# Swapping side chains on a minibinder against CheY

The target is the chemotaxis protein CheY from Azospirillaceae: MRVLLVDDDPDRAAVVRNSLRQMGAEIAAQIGLDADLRAAIARTTPDLIVVDLDCPYRDYLEDLMQINRENPRPIAMFVGEEDRALMAQGVQAGVSVYAVDGLSPKLVRSIMETVLGHFHRFRQLNEELEKSRTALSDRKQVDRAKGLLMTHRGLSEEEAYRYLRKLAMDQNKRLAEIAETVIAMADLLKR

The starting design is a 65-residue minibinder: MSEEEELRYLLYFFKRFNEFMSKLSSLSEEASLDFLEEYNKILSSGSPGYEEIEELMERFEEIVQ

Here is the predicted structure of the unmutated complex.
Amino acid sequence: MRVLLVDDDPDRAAVVRNSLRQMGAEIAAQIGLDADLRAAIARTTPDLIVVDLDCPYRDYLEDLMQINRENPRPIAMFVGEEDRALMAQGVQAGVSVYAVDGLSPKLVRSIMETVLGHFHRFRQLNEELEKSRTALSDRKQVDRAKGLLMTHRGLSEEEAYRYLRKLAMDQNKRLAEIAETVIAMADLLKR
Amino acid sequence: MSEEEELRYLLYFFKRFNEFMSKLSSLSEEASLDFLEEYNKILSSGSPGYEEIEELMERFEEIVQ
Repeated sequence: MRVLLVDDDPDRAAVVRNSLRQMGAEIAAQIGLDADLRAAIARTTPDLIVVDLDCPYRDYLEDLMQINRENPRPIAMFVGEEDRALMAQGVQAGVSVYAVDGLSPKLVRSIMETVLGHFHRFRQLNEELEKSRTALSDRKQVDRAKGLLMTHRGLSEEEAYRYLRKLAMDQNKRLAEIAETVIAMADLLKR
Repeated sequence: MSEEEELRYLLYFFKRFNEFMSKLSSLSEEASLDFLEEYNKILSSGSPGYEEIEELMERFEEIVQ
């Protein structure tokens, strides 16, 4: 597991680094507030971003939100208890924000496990949702192609479906791909 | 339950988890580790476990208050 650490407190950073190393993580880079975060991410391709800052700027959180939208990955941010507003803003951005003082290695490890679990579950559900949306789109295309064959070739619905299925098998293509071809050809033949 | 409804429930529980974590400093380290250990077991079970997470959070909210 490769980690990008963003940090401005050397003493707290040492606790975080030791905890990550005990988990078997590689610290791919450690950067401060003045470093280019996007460049560091591109250079290191981290699995996890850990932000351990005493007083992160609002603009810094907005940069994290933009980066997370473009290429989602786990981000954990450790802040002081006085930074409650950042916690609410982080939740809206999908960043896990934790108000902790005096980090123990065990607590850091448990928090990191939770962050990874949240992100893994979130990615799993998004992937399932995308599969469901694709399946629905494919079914609509197949239904449209069947309708065209019924109208223009005089086939029953069952005959149209079998025709599409046979073409898919013969051409070693997915049924939706054949349906797209039938739709495209029908559009061309209108003129 | 549709995948969209499950995603909304999951984001709801992430939000509640983060709000609870803002109170973590009020717990002893041992209590905090116990909570996270139980939470992570439910989260990794392969089912959503929303009722179990809710019950767990309620139990630890009583300790914080």

The site is largely helical. In the starting model, the binder's first helix ran from target L129, L125 and F122, past H118, to Y98, V91 and M87. Its second helix followed the target from S104 to H118. Residues numbered above 65 always belong to the target. Every structure and binding outcome here was computed rather than measured.

1. Predicted binding for the E3T variant was stronger than for the starting design. Near the start of the first helix, E3 had rested on target L129, while threonine reached both L129 and L125. A short side chain with a methyl group probably suits these leucines better than a charged one. This became the running best.

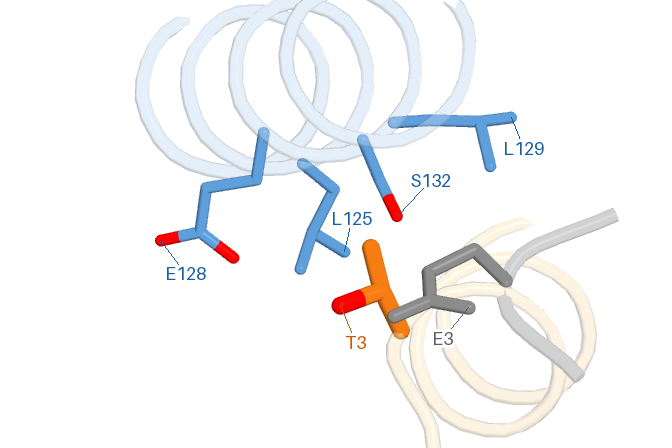
E3T near target L125 and L129, with the old side chain gray, the new one orange and target residues blue. Dashes in these pictures mark polar contacts in a single prediction; the discussion ignores those that don't recur across predictions.

2. The F17Q variant was predicted to bind less tightly than the running best. Midway along the first helix, F17 had lain against target T114 and H118. Glutamine offered a hydrogen bond to H118 instead, which in this setting apparently did not repay the lost ring packing.

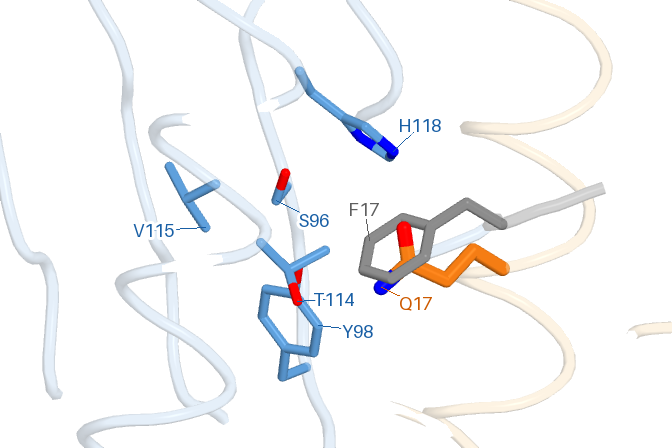
F17Q beside target Y98, T114 and H118.

3. Next came L11E, M21L and Y39P, and computed binding was far weaker, with no reliable pose. L11 had covered target F122, M21 had met Y98 and I111, and Y39 had touched T114 and hydrogen-bonded to H118. Charge against an aromatic ring and proline within a helix are both plausible culprits.

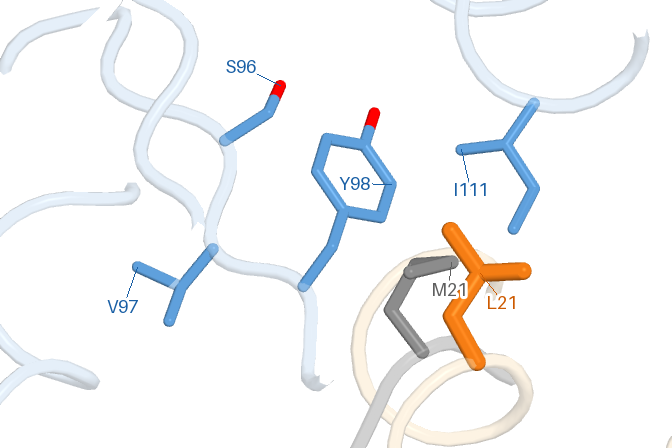
M21L beside target Y98 and I111.

4. With E29R, L33V and Y39L, all in the second helix, predicted binding fell far below the running best, and no dependable complex emerged. The swaps reversed the charge that had hydrogen-bonded to target S104, shortened the side chain on K106 and L107, and removed the ring at H118. Their effects cannot be separated.

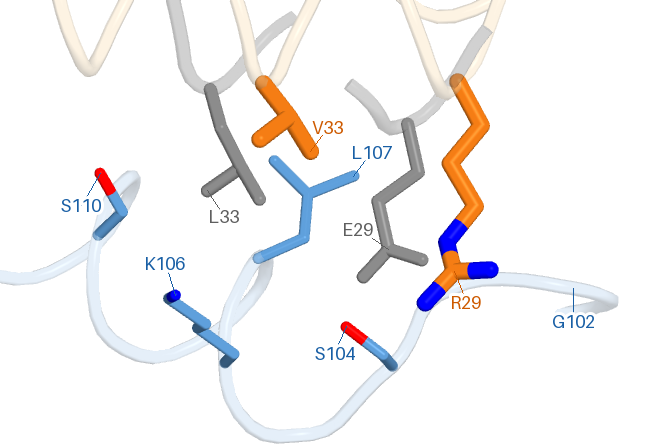
L33V and E29R, overlaid on the earlier pose, near target S104, K106 and L107.

5. Modelled binding for Y39I alone was far weaker, and the binder's placement became uncertain. Isoleucine can supply neither tyrosine's flat face against target T114 and H118 nor its hydrogen bond to H118. This suggests that Y39 anchors the second helix.

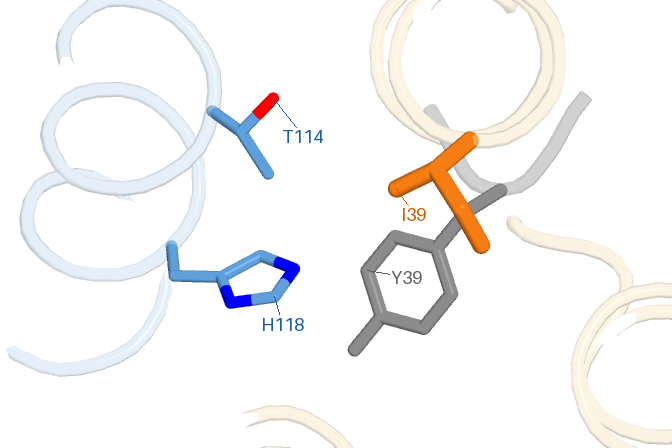
Y39I beside target T114 and H118.

6. The variant with E4K, F17V and Y39F was expected to bind far less tightly, with no convincing pose. E4 had touched target L129, and F17 and Y39 had both met T114 and H118. Phenylalanine keeps the ring at 39 but loses the hydroxyl, though the accompanying swaps prevent blaming that loss alone.

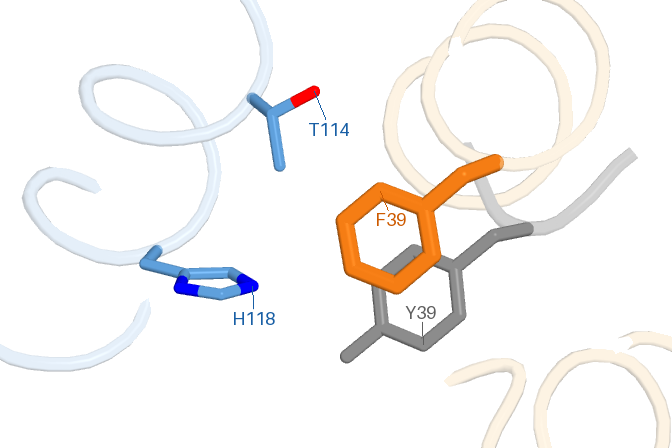
Y39F beside target T114 and H118.

7. L43I gave a binder predicted to bind more weakly. Late in the second helix, L43 had leaned on target H118, whereas isoleucine kept no consistent contact. Branching closer to the backbone probably changed the side chain's reach.

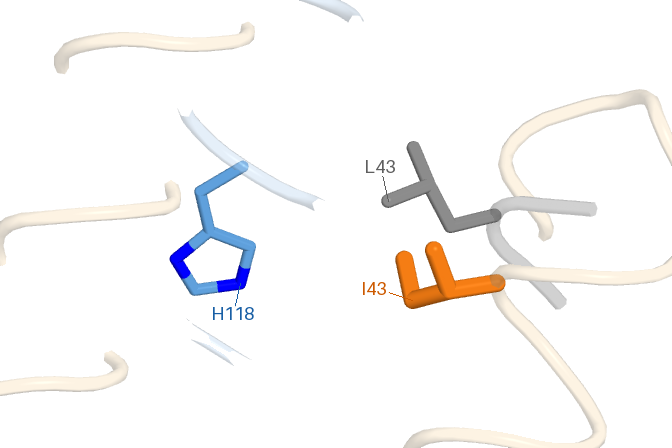
L43I near target H118.

8. For L24K, L36D and N40S, computed binding was far weaker and the pose unresolved. L24 had only grazed target I111, but L36 had sat against S110 and I111, and N40 had hydrogen-bonded to T114. Burying aspartate is generally costly, and serine may be too short to replace asparagine.

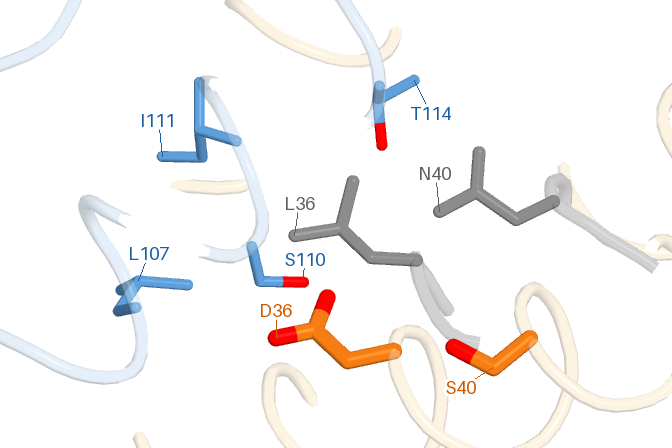
L36D and N40S, overlaid on the earlier pose, near target S110, I111 and T114.

9. Predicted binding for F14G with L43I was far lower, without a trustworthy pose. Both original side chains had touched target H118. The drop exceeded that of L43I alone, suggesting an added cost from glycine, which removes the ring and tends to loosen helices.

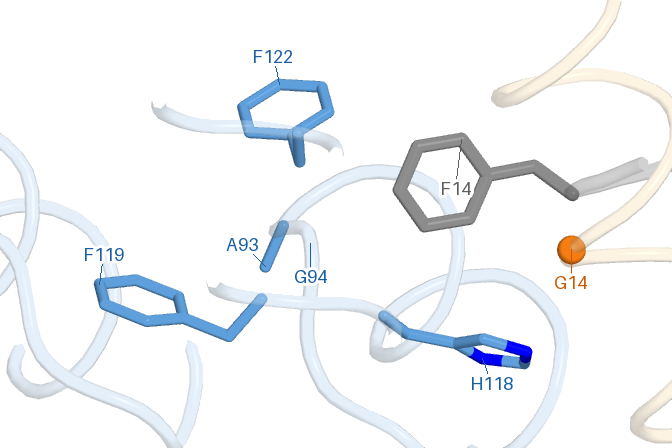
F14G near target H118, F119 and F122.

10. The L7V, L10D and L36Y variant was predicted to bind far less tightly and found no settled position. L7 and L10 had shared target F122 and L125, with L10 also touching R121. The swaps shrank one leucine, put charge at that oily patch, and may have crowded S110 and I111 with tyrosine.

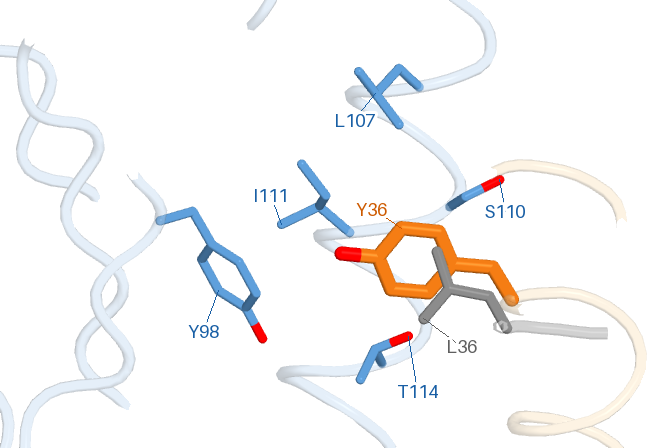
L36Y beside target S110, I111 and T114.

11. E6D, M21K and L33K together gave far weaker modelled binding and no reliable pose. E6 had formed a salt bridge with target R121, which shorter aspartate might miss. The lysines brought charge to positions that had nestled against Y98 and I111, and against K106 and L107.

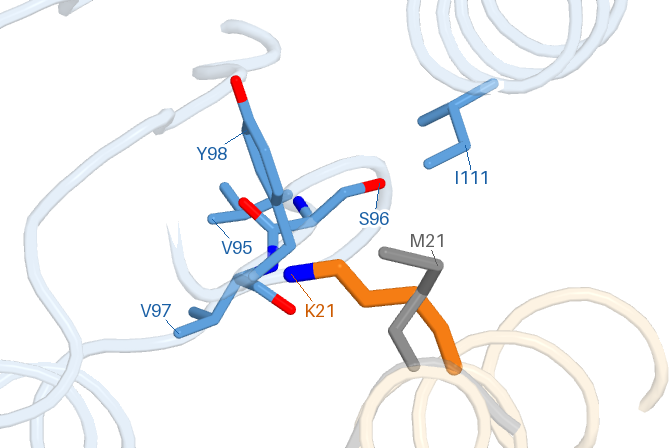
M21K, overlaid on the earlier pose, near target Y98 and I111.

12. With L10V, E29L and L43A, predicted binding was far weaker, and the complex was too uncertain to interpret. Smaller side chains probably covered less of target R121, F122 and L125 from position 10, and less of H118 from 43. Leucine also cannot make E29's hydrogen bond to S104.

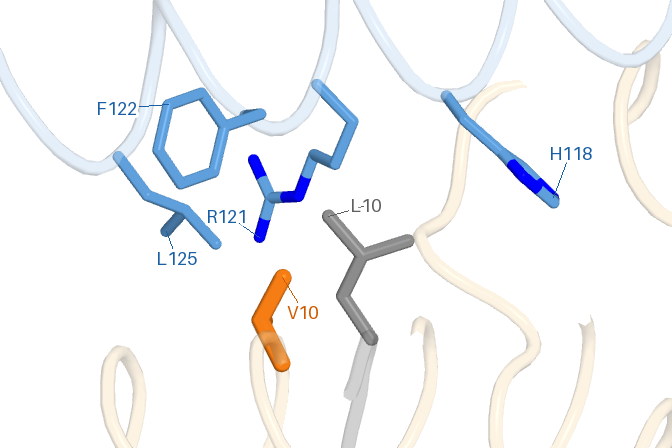
L10V beside target R121, F122 and L125.

13. Computed binding for E4Y, F17Q and E29H was far lower, with no credible pose. F17Q alone had cost less on this same design, so replacing the glutamates at target L129 and S104 with rings probably added to the loss.

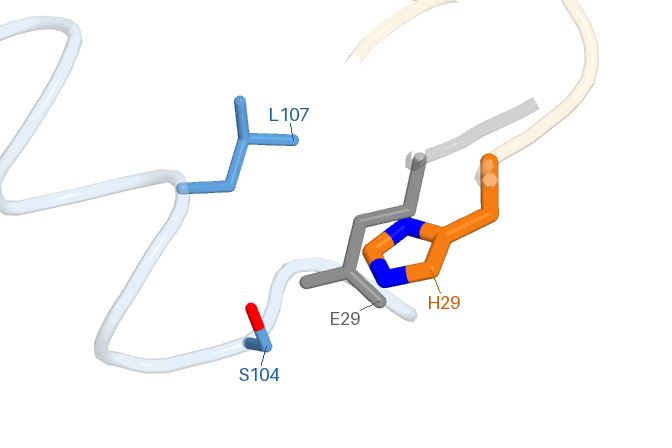
E29H, overlaid on the earlier pose, near target S104 and L107.

14. The N18I, S25I and L33I variant was predicted to bind more tightly. In the first helix, N18 and S25 had scarcely reached the target. Now I18 settled against M87, V91 and Y98, and I25 against V100. I33 kept the contacts with K106 and L107, and binder N40 gained a hydrogen bond to T114's backbone. Added hydrophobic coverage is a likely explanation, though no swap was tested alone. All three were carried forward.

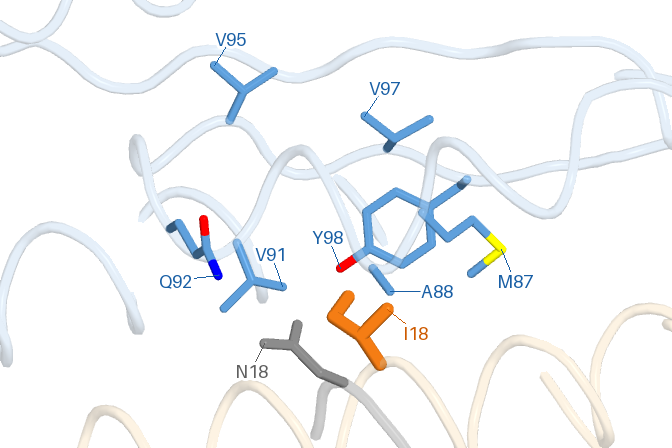
N18I beside target M87, V91 and Y98.

15. L10N produced far weaker predicted binding. Asparagine hydrogen-bonded to target H118 and still touched R121, but gave up F122 and L125. Elsewhere, binder E4 lost a salt bridge to R133, and F17 left H118. The new hydrogen bonding apparently could not replace leucine's hydrophobic packing.

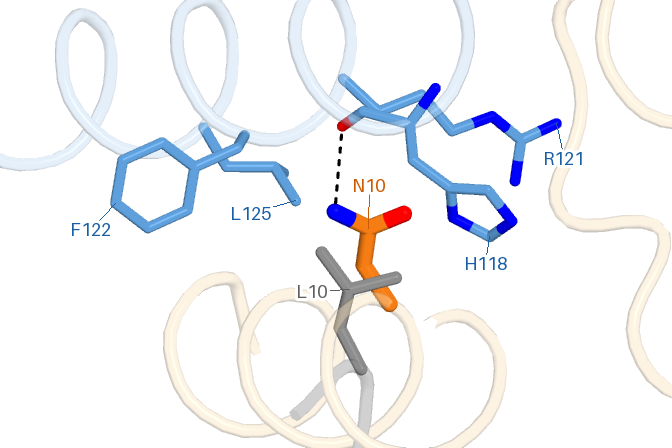
L10N among target H118, R121, F122 and L125.

16. For F17Q with S26K, modelled binding was stronger than for the running best. Q17 gave up the ring's contacts with target T114 and H118, and this time hydrogen-bonded to Y98. K26, like the serine before it, only brushed the target. Binder M21 gained contact with Y98, and S47 a backbone hydrogen bond to R121. Since F17Q had hurt earlier, its effect may depend on the new isoleucines, or K26 may have helped in ways the contacts do not explain. Both swaps stayed.

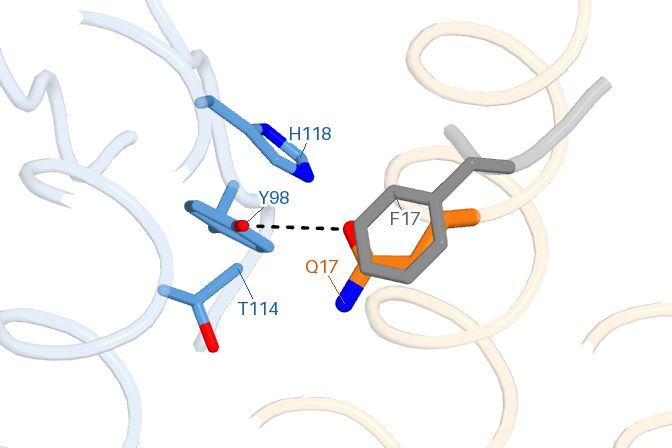
F17Q among target Y98, T114 and H118.

17. Predicted binding for K15V, Y39W and P48I was lower. V15 added target V91 to its contact with A88, and I48, in a loop, met R121 more fully than proline had. W39 kept a hydrogen bond to H118 but lost tyrosine's packing, while binder N40 and L43 lost backbone hydrogen bonds to the target. The larger ring may have unsettled the second helix.

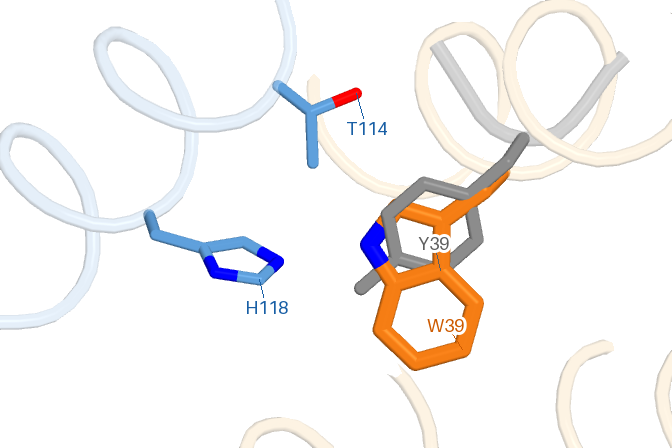
Y39W beside target T114 and H118.

18. The Y39W and L43I variant was expected to bind far less tightly, with no dependable pose. Y39 had held target T114 and H118, while L43 had lain along G117, H118 and R121. Reshaping both neighbors at once probably spoiled the fit around H118.

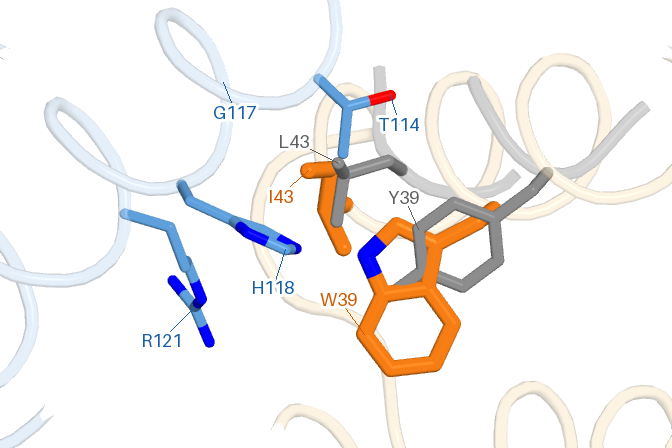
L43I and Y39W near target T114, G117, H118 and R121.

The best design overall was variant 16, carrying E3T, F17Q, N18I, S25I, S26K and L33I. It had a confidently modelled interface and far stronger predicted binding than the start.

Its sequence is: MSTEEELRYLLYFFKRQIEFMSKLIKLSEEASIDFLEEYNKILSSGSPGYEEIEELMERFEEIVQ

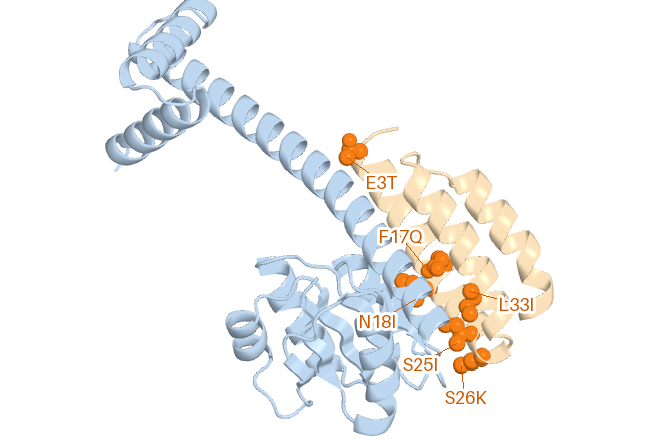
The final complex, with the target pale blue, the binder pale orange and side chains changed from the start as orange spheres.

For this target, the predictions favor tyrosine at binder position 39, packing against T114 and hydrogen-bonding to H118. They also favor leucine at 43 beside H118, leucine at 10 against R121 and L125, and threonine over glutamate at 3. Single swaps support each of these choices.

With support only from combined swaps, they favor isoleucines at 18 and 25 to cover target M87, Y98 and V100. The same goes for keeping hydrophobic side chains at 7, 11, 14, 21, 33 and 36, and hydrogen-bonding E29 and N40 facing target S104 and T114. Glutamine at 17 was favored only in the design where it reached Y98.

The predictions argue against replacing Y39, trading leucine for isoleucine at 43, making position 10 polar and, less directly, putting charge, glycine or proline into the packed faces of the helices.